# Mutating a minibinder against the phosphocarrier protein HPr

The target was the phosphocarrier protein HPr from Planctomycetia.

Target sequence: MADVQQTQIVLVQNPNGLHIRPASLVATEAMRYESQITLELEGYKVDAKAALQIMTLGARQGSTITVAASGVDAPQAVEKIAELIGAYYDSDDQTATQDQAS

Starting binder sequence: SSIEEKLERLLNKIYRQTESIIQLRRLRRRIQRRAKSGDDDDEEDEAIYAAILKEIERKEKELQESLNEFFRLERKLKSQ

Modelled complex:
Amino acid sequence: MADVQQTQIVLVQNPNGLHIRPASLVATEAMRYESQITLELEGYKVDAKAALQIMTLGARQGSTITVAASGVDAPQAVEKIAELIGAYYDSDDQTATQDQAS
Amino acid sequence: SSIEEKLERLLNKIYRQTESIIQLRRLRRRIQRRAKSGDDDDEEDEAIYAAILKEIERKEKELQESLNEFFRLERKLKSQ
């Protein structure tokens, strides 16, 4: 029986950190997994399925986040969530979604 | 569109609400560490700590309401 927590460390590259858009994206994706998923920064742990908690984690560009999951799909959850956090960059999102900003 | 303008203003509000909560949590942590060190005024520190906890709770409720409204408007915009 392997009740081992899966973890992965990821660097936040987004200049504006984990604001509402990346936080919402992470929370939505995390909800697709049965595992409990947490994000940790400098001793603070938050629920990866709660956008408000992610936003108030205080992550900035250059922050190192520990993504942890436990449950039946933990390896997949950790990998996907770390990928989303590490890959998110406002200019990519803004280019794709904010053509009608004004 | 007016929905897009509302979303922009709401995003700015949410940003400010989020920063306020982050700063209050940092302040709470500093005061908690001071109280643990056994400084000379534990009663005053306890009162300040309690006030900060109350303020954080109030702001978290306000932020949750702002987030709920943001997602409602965003969904409304996407269904147009």

None of these binders was made or assayed; every structure and binding effect is a prediction.

## Round 1: L63→H and F70→L

With L63→H and F70→L, predicted binding suffered badly. In the binder's second helix, L63 had rested against the target's L52, and F70 against its I20. The variant could not be placed reliably, perhaps because histidine is more polar and leucine smaller than the groups they replaced. The parent sequence, meaning the best design so far, remained the starting binder.

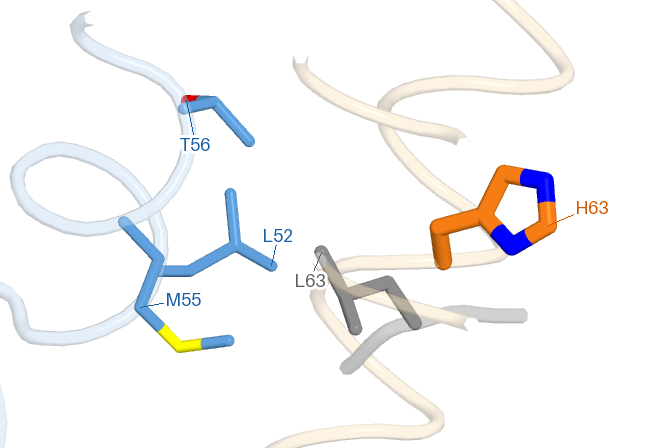
L63→H laid onto the parent's pose near target L52, M55 and T56, with the old side chain gray, the new one orange and target residues blue. Here and below, any dashes link polar atoms that lie close in one sampled model; the discussion ignores those that don't recur across predictions.

## Round 2: R29→F and F70→W

The sequence containing R29→F and F70→W was predicted to bind about as tightly as its parent. In the first helix, R29 had only grazed the target's E42 and Y44, whereas phenylalanine settled against Y44. Tryptophan maintained the contact with target I20. Both rings were accommodated without evident benefit, and neither was kept.

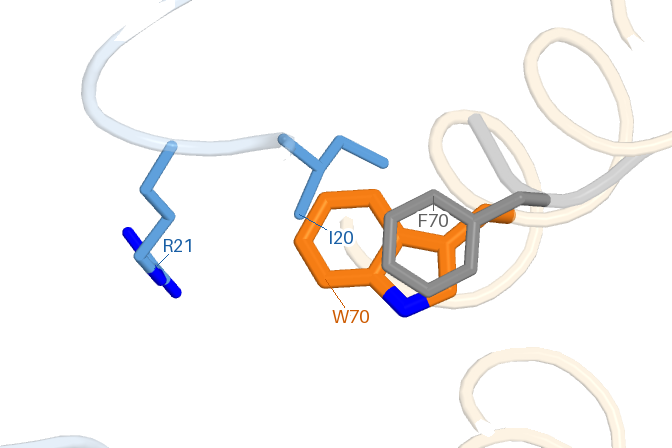
F70→W beside target I20 and R21.

## Round 3: S1→D and L63→K

Compared with the parent sequence, S1→D and L63→K were predicted to reduce affinity sharply. No dependable pose emerged, and both were dropped. The binder's terminal S1 had made no lasting contact, so suspicion fell on position 63, where a charged side chain replaced a leucine that had met the target's nonpolar L52.

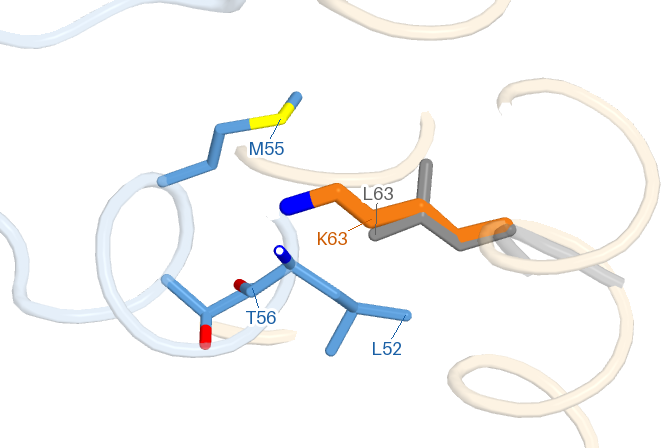
L63→K laid onto the parent's pose near target L52, M55 and T56.

## Round 4: I22→V and E74→F

I22→V and E74→F came next, and together they hurt predicted binding severely. I22, in the first helix, had lain against the target's T56 and G58, while E74, in the second, had brushed its R21. Valine removed a methylene group, and phenylalanine removed a negative charge near that arginine. With no credible pose to separate these effects, the pair was discarded.

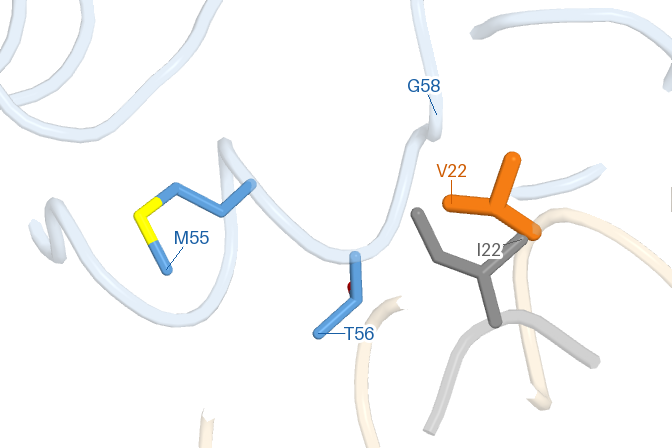
I22→V beside target M55, T56 and G58.

## Round 5: R29→I and E60→W

The variant with R29→I and E60→W showed a large loss of predicted affinity and was set aside. The original residues were both peripheral: R29 lay near the target's E42 and Y44, and E60, in the second helix, near its L52. Those faint contacts did not explain why the model could no longer position the binder with confidence.

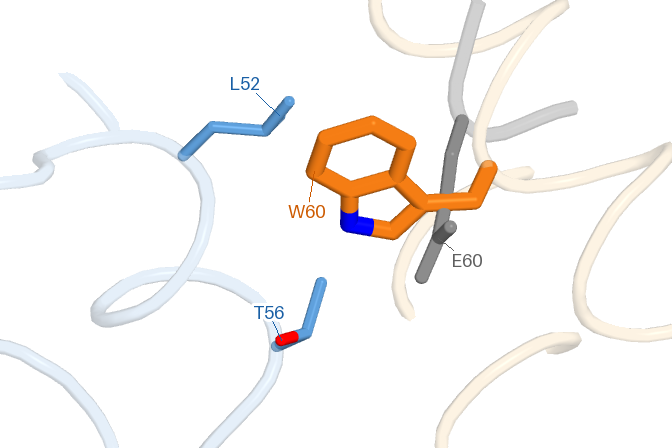
E60→W beside target L52 and T56.

## Round 6: R29→W and Q64→I

As for R29→W and Q64→I, predicted binding suffered. Tryptophan found no stable partner, while isoleucine, in the second helix, touched the target's L52 as glutamine had. Elsewhere, binder T18 lost target M55 and binder L67 lost target L52. The added hydrophobic bulk appeared to loosen the existing fit, and the parent sequence stood.

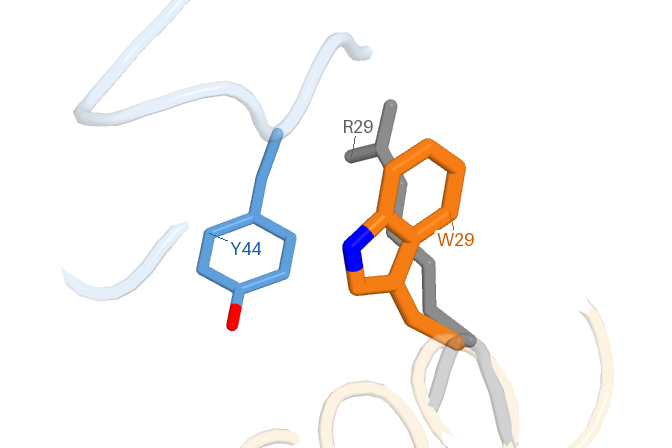
R29→W near target Y44, with the old binder laid onto the new pose.

## Round 7: E60→F and F71→Y

The sequence containing E60→F and F71→Y bound more loosely in the prediction and was not retained. F60 reached the target's L52 and T56, and the backbone of binder R25 gained a hydrogen bond to target Y44. In the second helix, Y71 hydrogen-bonded to target S24 but gave up phenylalanine's packing against I20 and S24. The new interactions may not have repaid that loss.

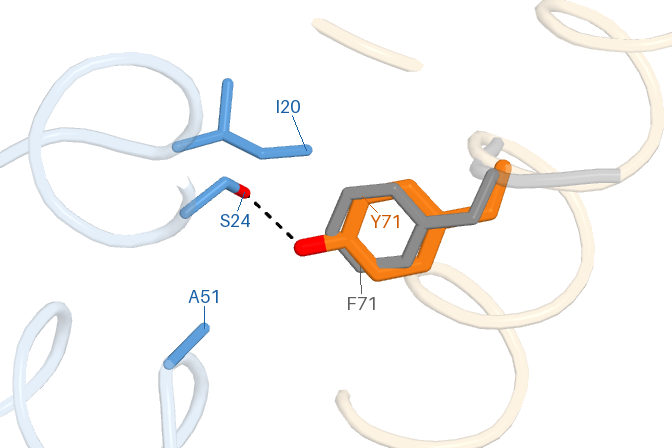
F71→Y beside target I20, S24 and A51.

## Round 8: T18→V and F70→I

Relative to the parent sequence, T18→V and F70→I were predicted to lower affinity greatly, and both were rejected. T18, in the first helix, had nestled against the target's M55 and T56; valine has a similar shape but no hydroxyl. Isoleucine removed the ring facing target I20. As in round 1, an aliphatic residue at 70 accompanied an unreliable pose, though again alongside another mutation.

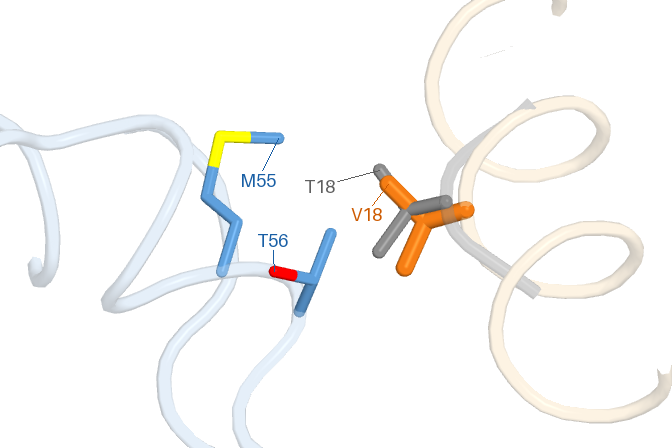
T18→V laid onto the parent's pose near target M55 and T56.

## Round 9: L11→Y and F70→W

Together, L11→Y and F70→W helped predicted binding. Y11, in the first helix, and W70, in the second, both contacted the target's I20 as their predecessors had, plausibly offering it broader surfaces. W70 had brought no gain in round 2, which pointed toward the tyrosine without isolating it. This variant became the parent sequence.

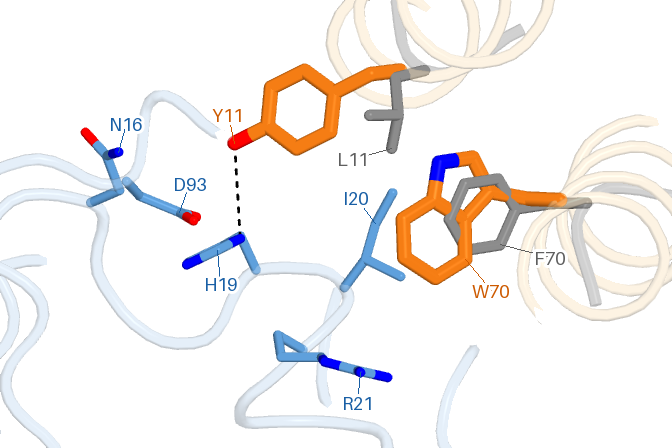
L11→Y and F70→W among target N16, H19, I20, R21 and D93.

## Round 10: R25→M and L63→F

R25→M with L63→F gave a steep loss of predicted affinity and no trustworthy pose, so neither was kept. R25, in the first helix, had leaned on the target's Y44 and hydrogen-bonded to both the side chain and backbone of its T56. Methionine could not donate those bonds. Phenylalanine, although hydrophobic, may also have fitted target L52 less well than leucine.

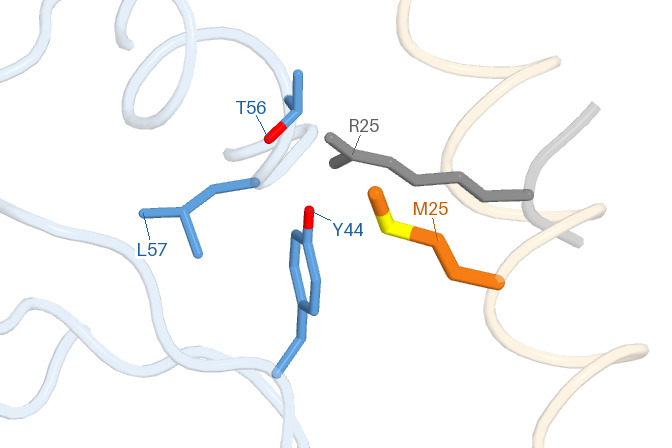
R25→M beside target Y44, T56 and L57.

## Round 11: I14→A and E74→R

In the case of I14→A and E74→R, predicted binding suffered greatly, and the variant was dropped. Alanine removed most of a first-helix side chain that had covered the target's I20. E74 formed a salt bridge with target R21 in this parent, so arginine would have substituted repulsion for attraction. Either change could explain why the binder's placement became uncertain.

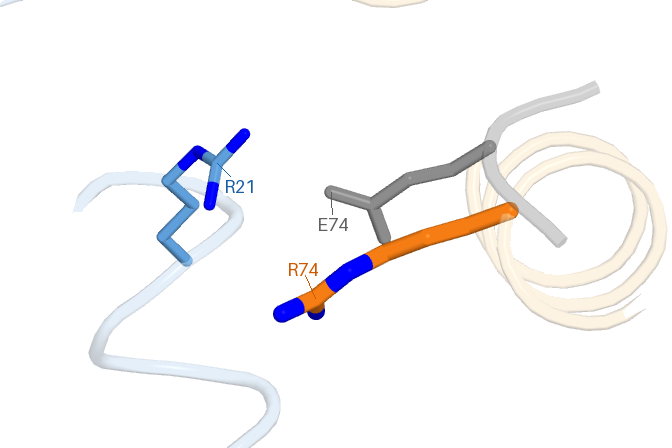
E74→R beside target R21.

## Round 12: L67→F and F71→L

The sequence containing L67→F and F71→L was predicted to bind with roughly unchanged tightness, in a shifted pose. In the second helix, F67 kept the target's L52 and M55 but exchanged I20 for A51, while L71 lost hold of I20 and S24. Binder Y11 gained hydrogen bonds to target N16 and H19, and binder I14 met H19, but the salt bridge from binder E74 disappeared. Gains and losses apparently balanced, and the parent sequence stayed.

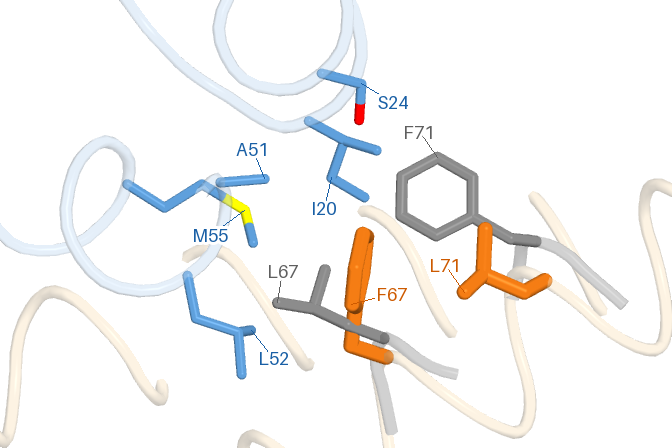
L67→F and F71→L among target I20, S24, A51, L52 and M55.

## Round 13: I22→V and R25→K

Compared with the parent sequence, I22→V and R25→K were predicted to enhance affinity, and both were carried forward. Valine still fitted against the target's T56 and G58. Lysine retained a hydrogen bond to T56, though not arginine's backbone bond or its contact with Y44. Farther along the helix, Y11 gained hydrogen bonds to target N16 and D93, and I14 reached target H19, suggesting that the slimmer side chains let the helix seat better. Valine's acceptability here implicated E74→F in round 4, although the parent had since changed.

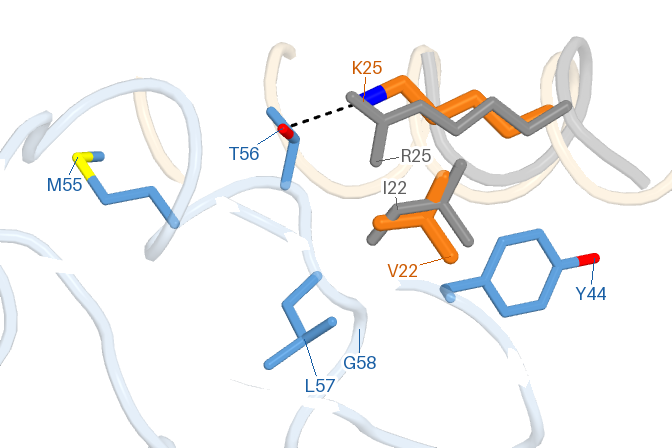
I22→V and R25→K among target Y44, M55, T56, L57 and G58.

## Round 14: D40→G and L67→Y

D40→G and L67→Y jointly helped predicted binding, giving a new parent sequence. Y67 preserved leucine's contacts with the target's I20, L52 and M55, added A51, and hydrogen-bonded to S24, which phenylalanine could not have done. Binder Y11 also came to rest against target D93. Position 40, in a binder loop, made no persistent contact before or after, so tyrosine was the likelier contributor, though an indirect effect of glycine remained possible.

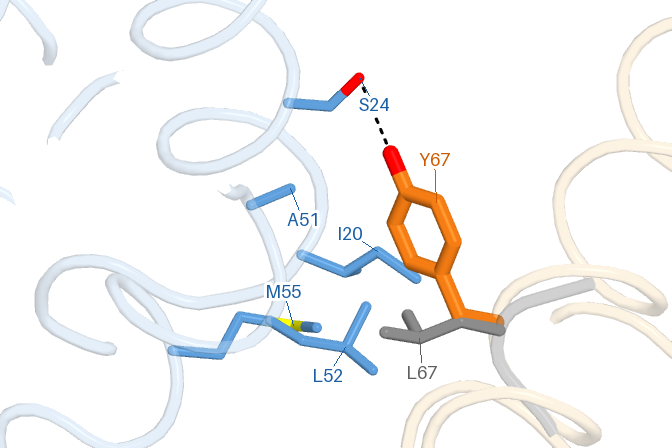
L67→Y among target I20, S24, A51, L52 and M55.

## Round 15: E8→K and E60→K

The variant with E8→K and E60→K was about level with its parent in predicted affinity and was not adopted. Position 8, in the first helix, went from skimming the target's T95 to skimming Q94, and position 60 stayed at the fringe of its L52. Binder K25 gained a hydrogen bond to the target's T56 backbone, and binder E74 paired with target R21, without net benefit. Charge seemed to matter little at these two edge positions.

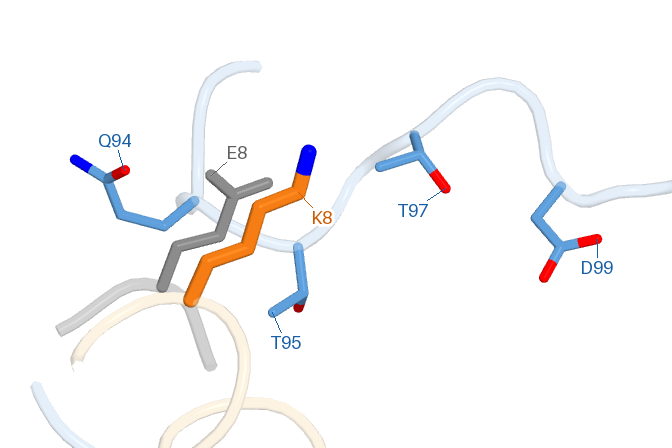
E8→K near target Q94, T95, T97 and D99.

## Round 16: I21→R and V22→N

With I21→R and V22→N, predicted binding suffered heavily, and both were abandoned. These first-helix neighbors had both pressed against the target's T56, with V22 also meeting G58. No convincing pose was found, possibly because charged and polar groups are costly to bury where compact hydrocarbon side chains had fitted.

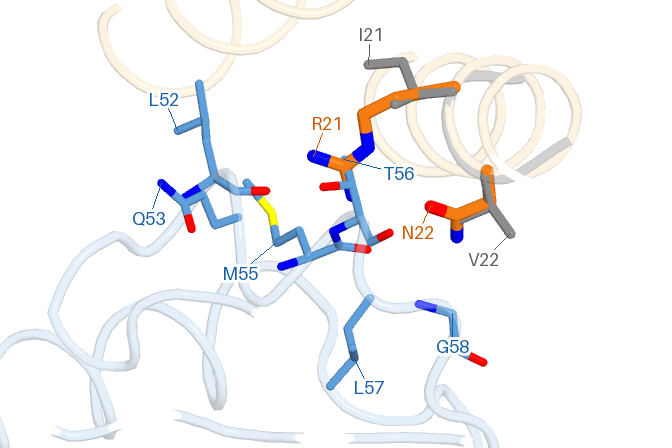
V22→N and I21→R laid onto the parent's pose near target L52, M55, T56 and G58.

## Round 17: Y15→T and V22→Q

The sequence containing Y15→T and V22→Q was predicted to bind more loosely and was passed over. Glutamine maintained contact with the target's T56 and G58. In the first helix, Y15 had spanned target N16, H19, A96 and T97, whereas threonine offered only a hydrogen bond to H19. Binder Y11 also lost hydrogen bonds to H19 and D93, suggesting that the larger ring had helped support its neighbor.

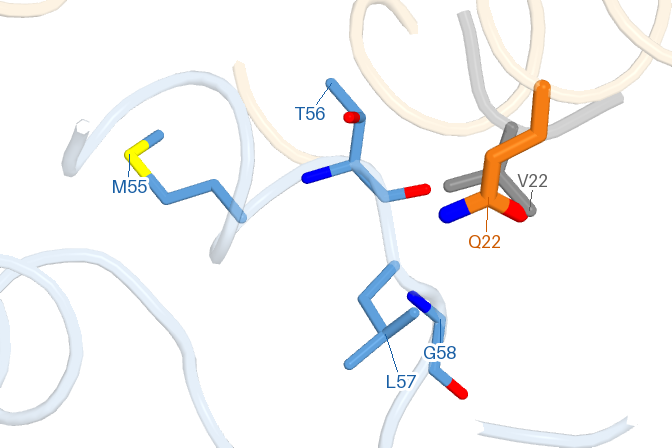
V22→Q beside target M55, T56, L57 and G58.

## Round 18: Y11→N and N12→L

Against the parent sequence, Y11→N and N12→L were predicted to reduce affinity drastically, and neither was kept. Y11 had hydrogen-bonded to the target's N16, H19 and D93 while lying against H19, I20, D93 and A96. Asparagine, probably too short for this role, merely grazed I20 and Q94. L12 lost asparagine's contact with target A96, and binder I14 and Y15 both lost H19. New contacts from binder Y67 to target S24 and from E74 to R21 did not compensate.

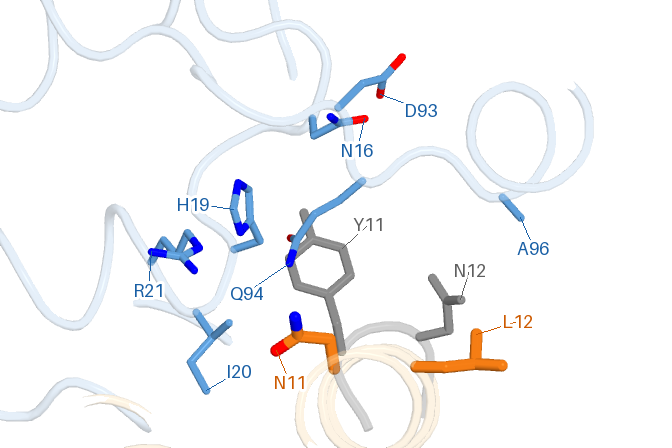
Y11→N and N12→L among target N16, H19, I20, D93, Q94 and A96.

## The resulting design

The best design was that of round 14, carrying L11→Y, I22→V, R25→K, D40→G, L67→Y and F70→W. Its interface was modelled with confidence, and its predicted binding was far better than the starting binder's.

Final binder sequence: SSIEEKLERLYNKIYRQTESIVQLKRLRRRIQRRAKSGDGDDEEDEAIYAAILKEIERKEKELQESYNEWFRLERKLKSQ

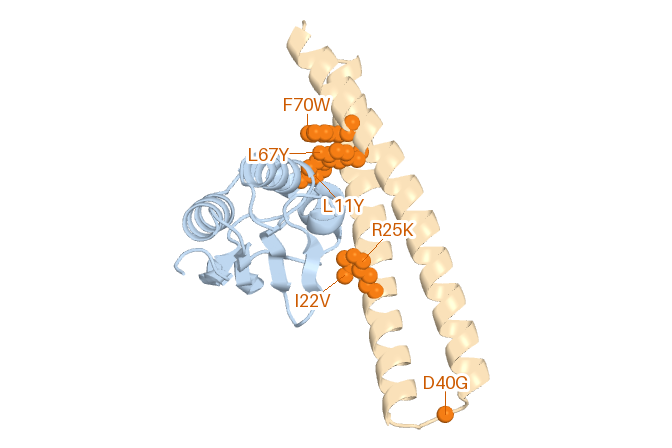
The final complex, with the target pale blue, the binder pale orange and side chains that differ from the start shown as orange spheres.

## What this target wants from a binder

The predictions favored aromatic residues around the target's I20: tyrosine at binder position 11, bonding to N16 and D93; tyrosine at 67, covering the A51, L52 and M55 patch while bonding to S24; and tryptophan at 70, against I20 and R21. Binder I14 and Y15 covered target H19. Around target T56, the favored arrangement was compact side chains at binder 18, 21 and 22, with a hydrogen-bond donor such as lysine at 25. Binder L63 and Q64 met target L52, while R26 and R29 engaged target E42 and Y44.

Because mutations came in pairs, the cautions are inferences. The predictions disfavored shrinking binder positions 11, 14 or 15, removing the ring at 70, putting polar residues at 21 and 22, and replacing L63 or E74, even though the latter's salt bridge came and went. Added hydrophobic bulk at the peripheral positions 29 and 60 never accompanied a predicted gain.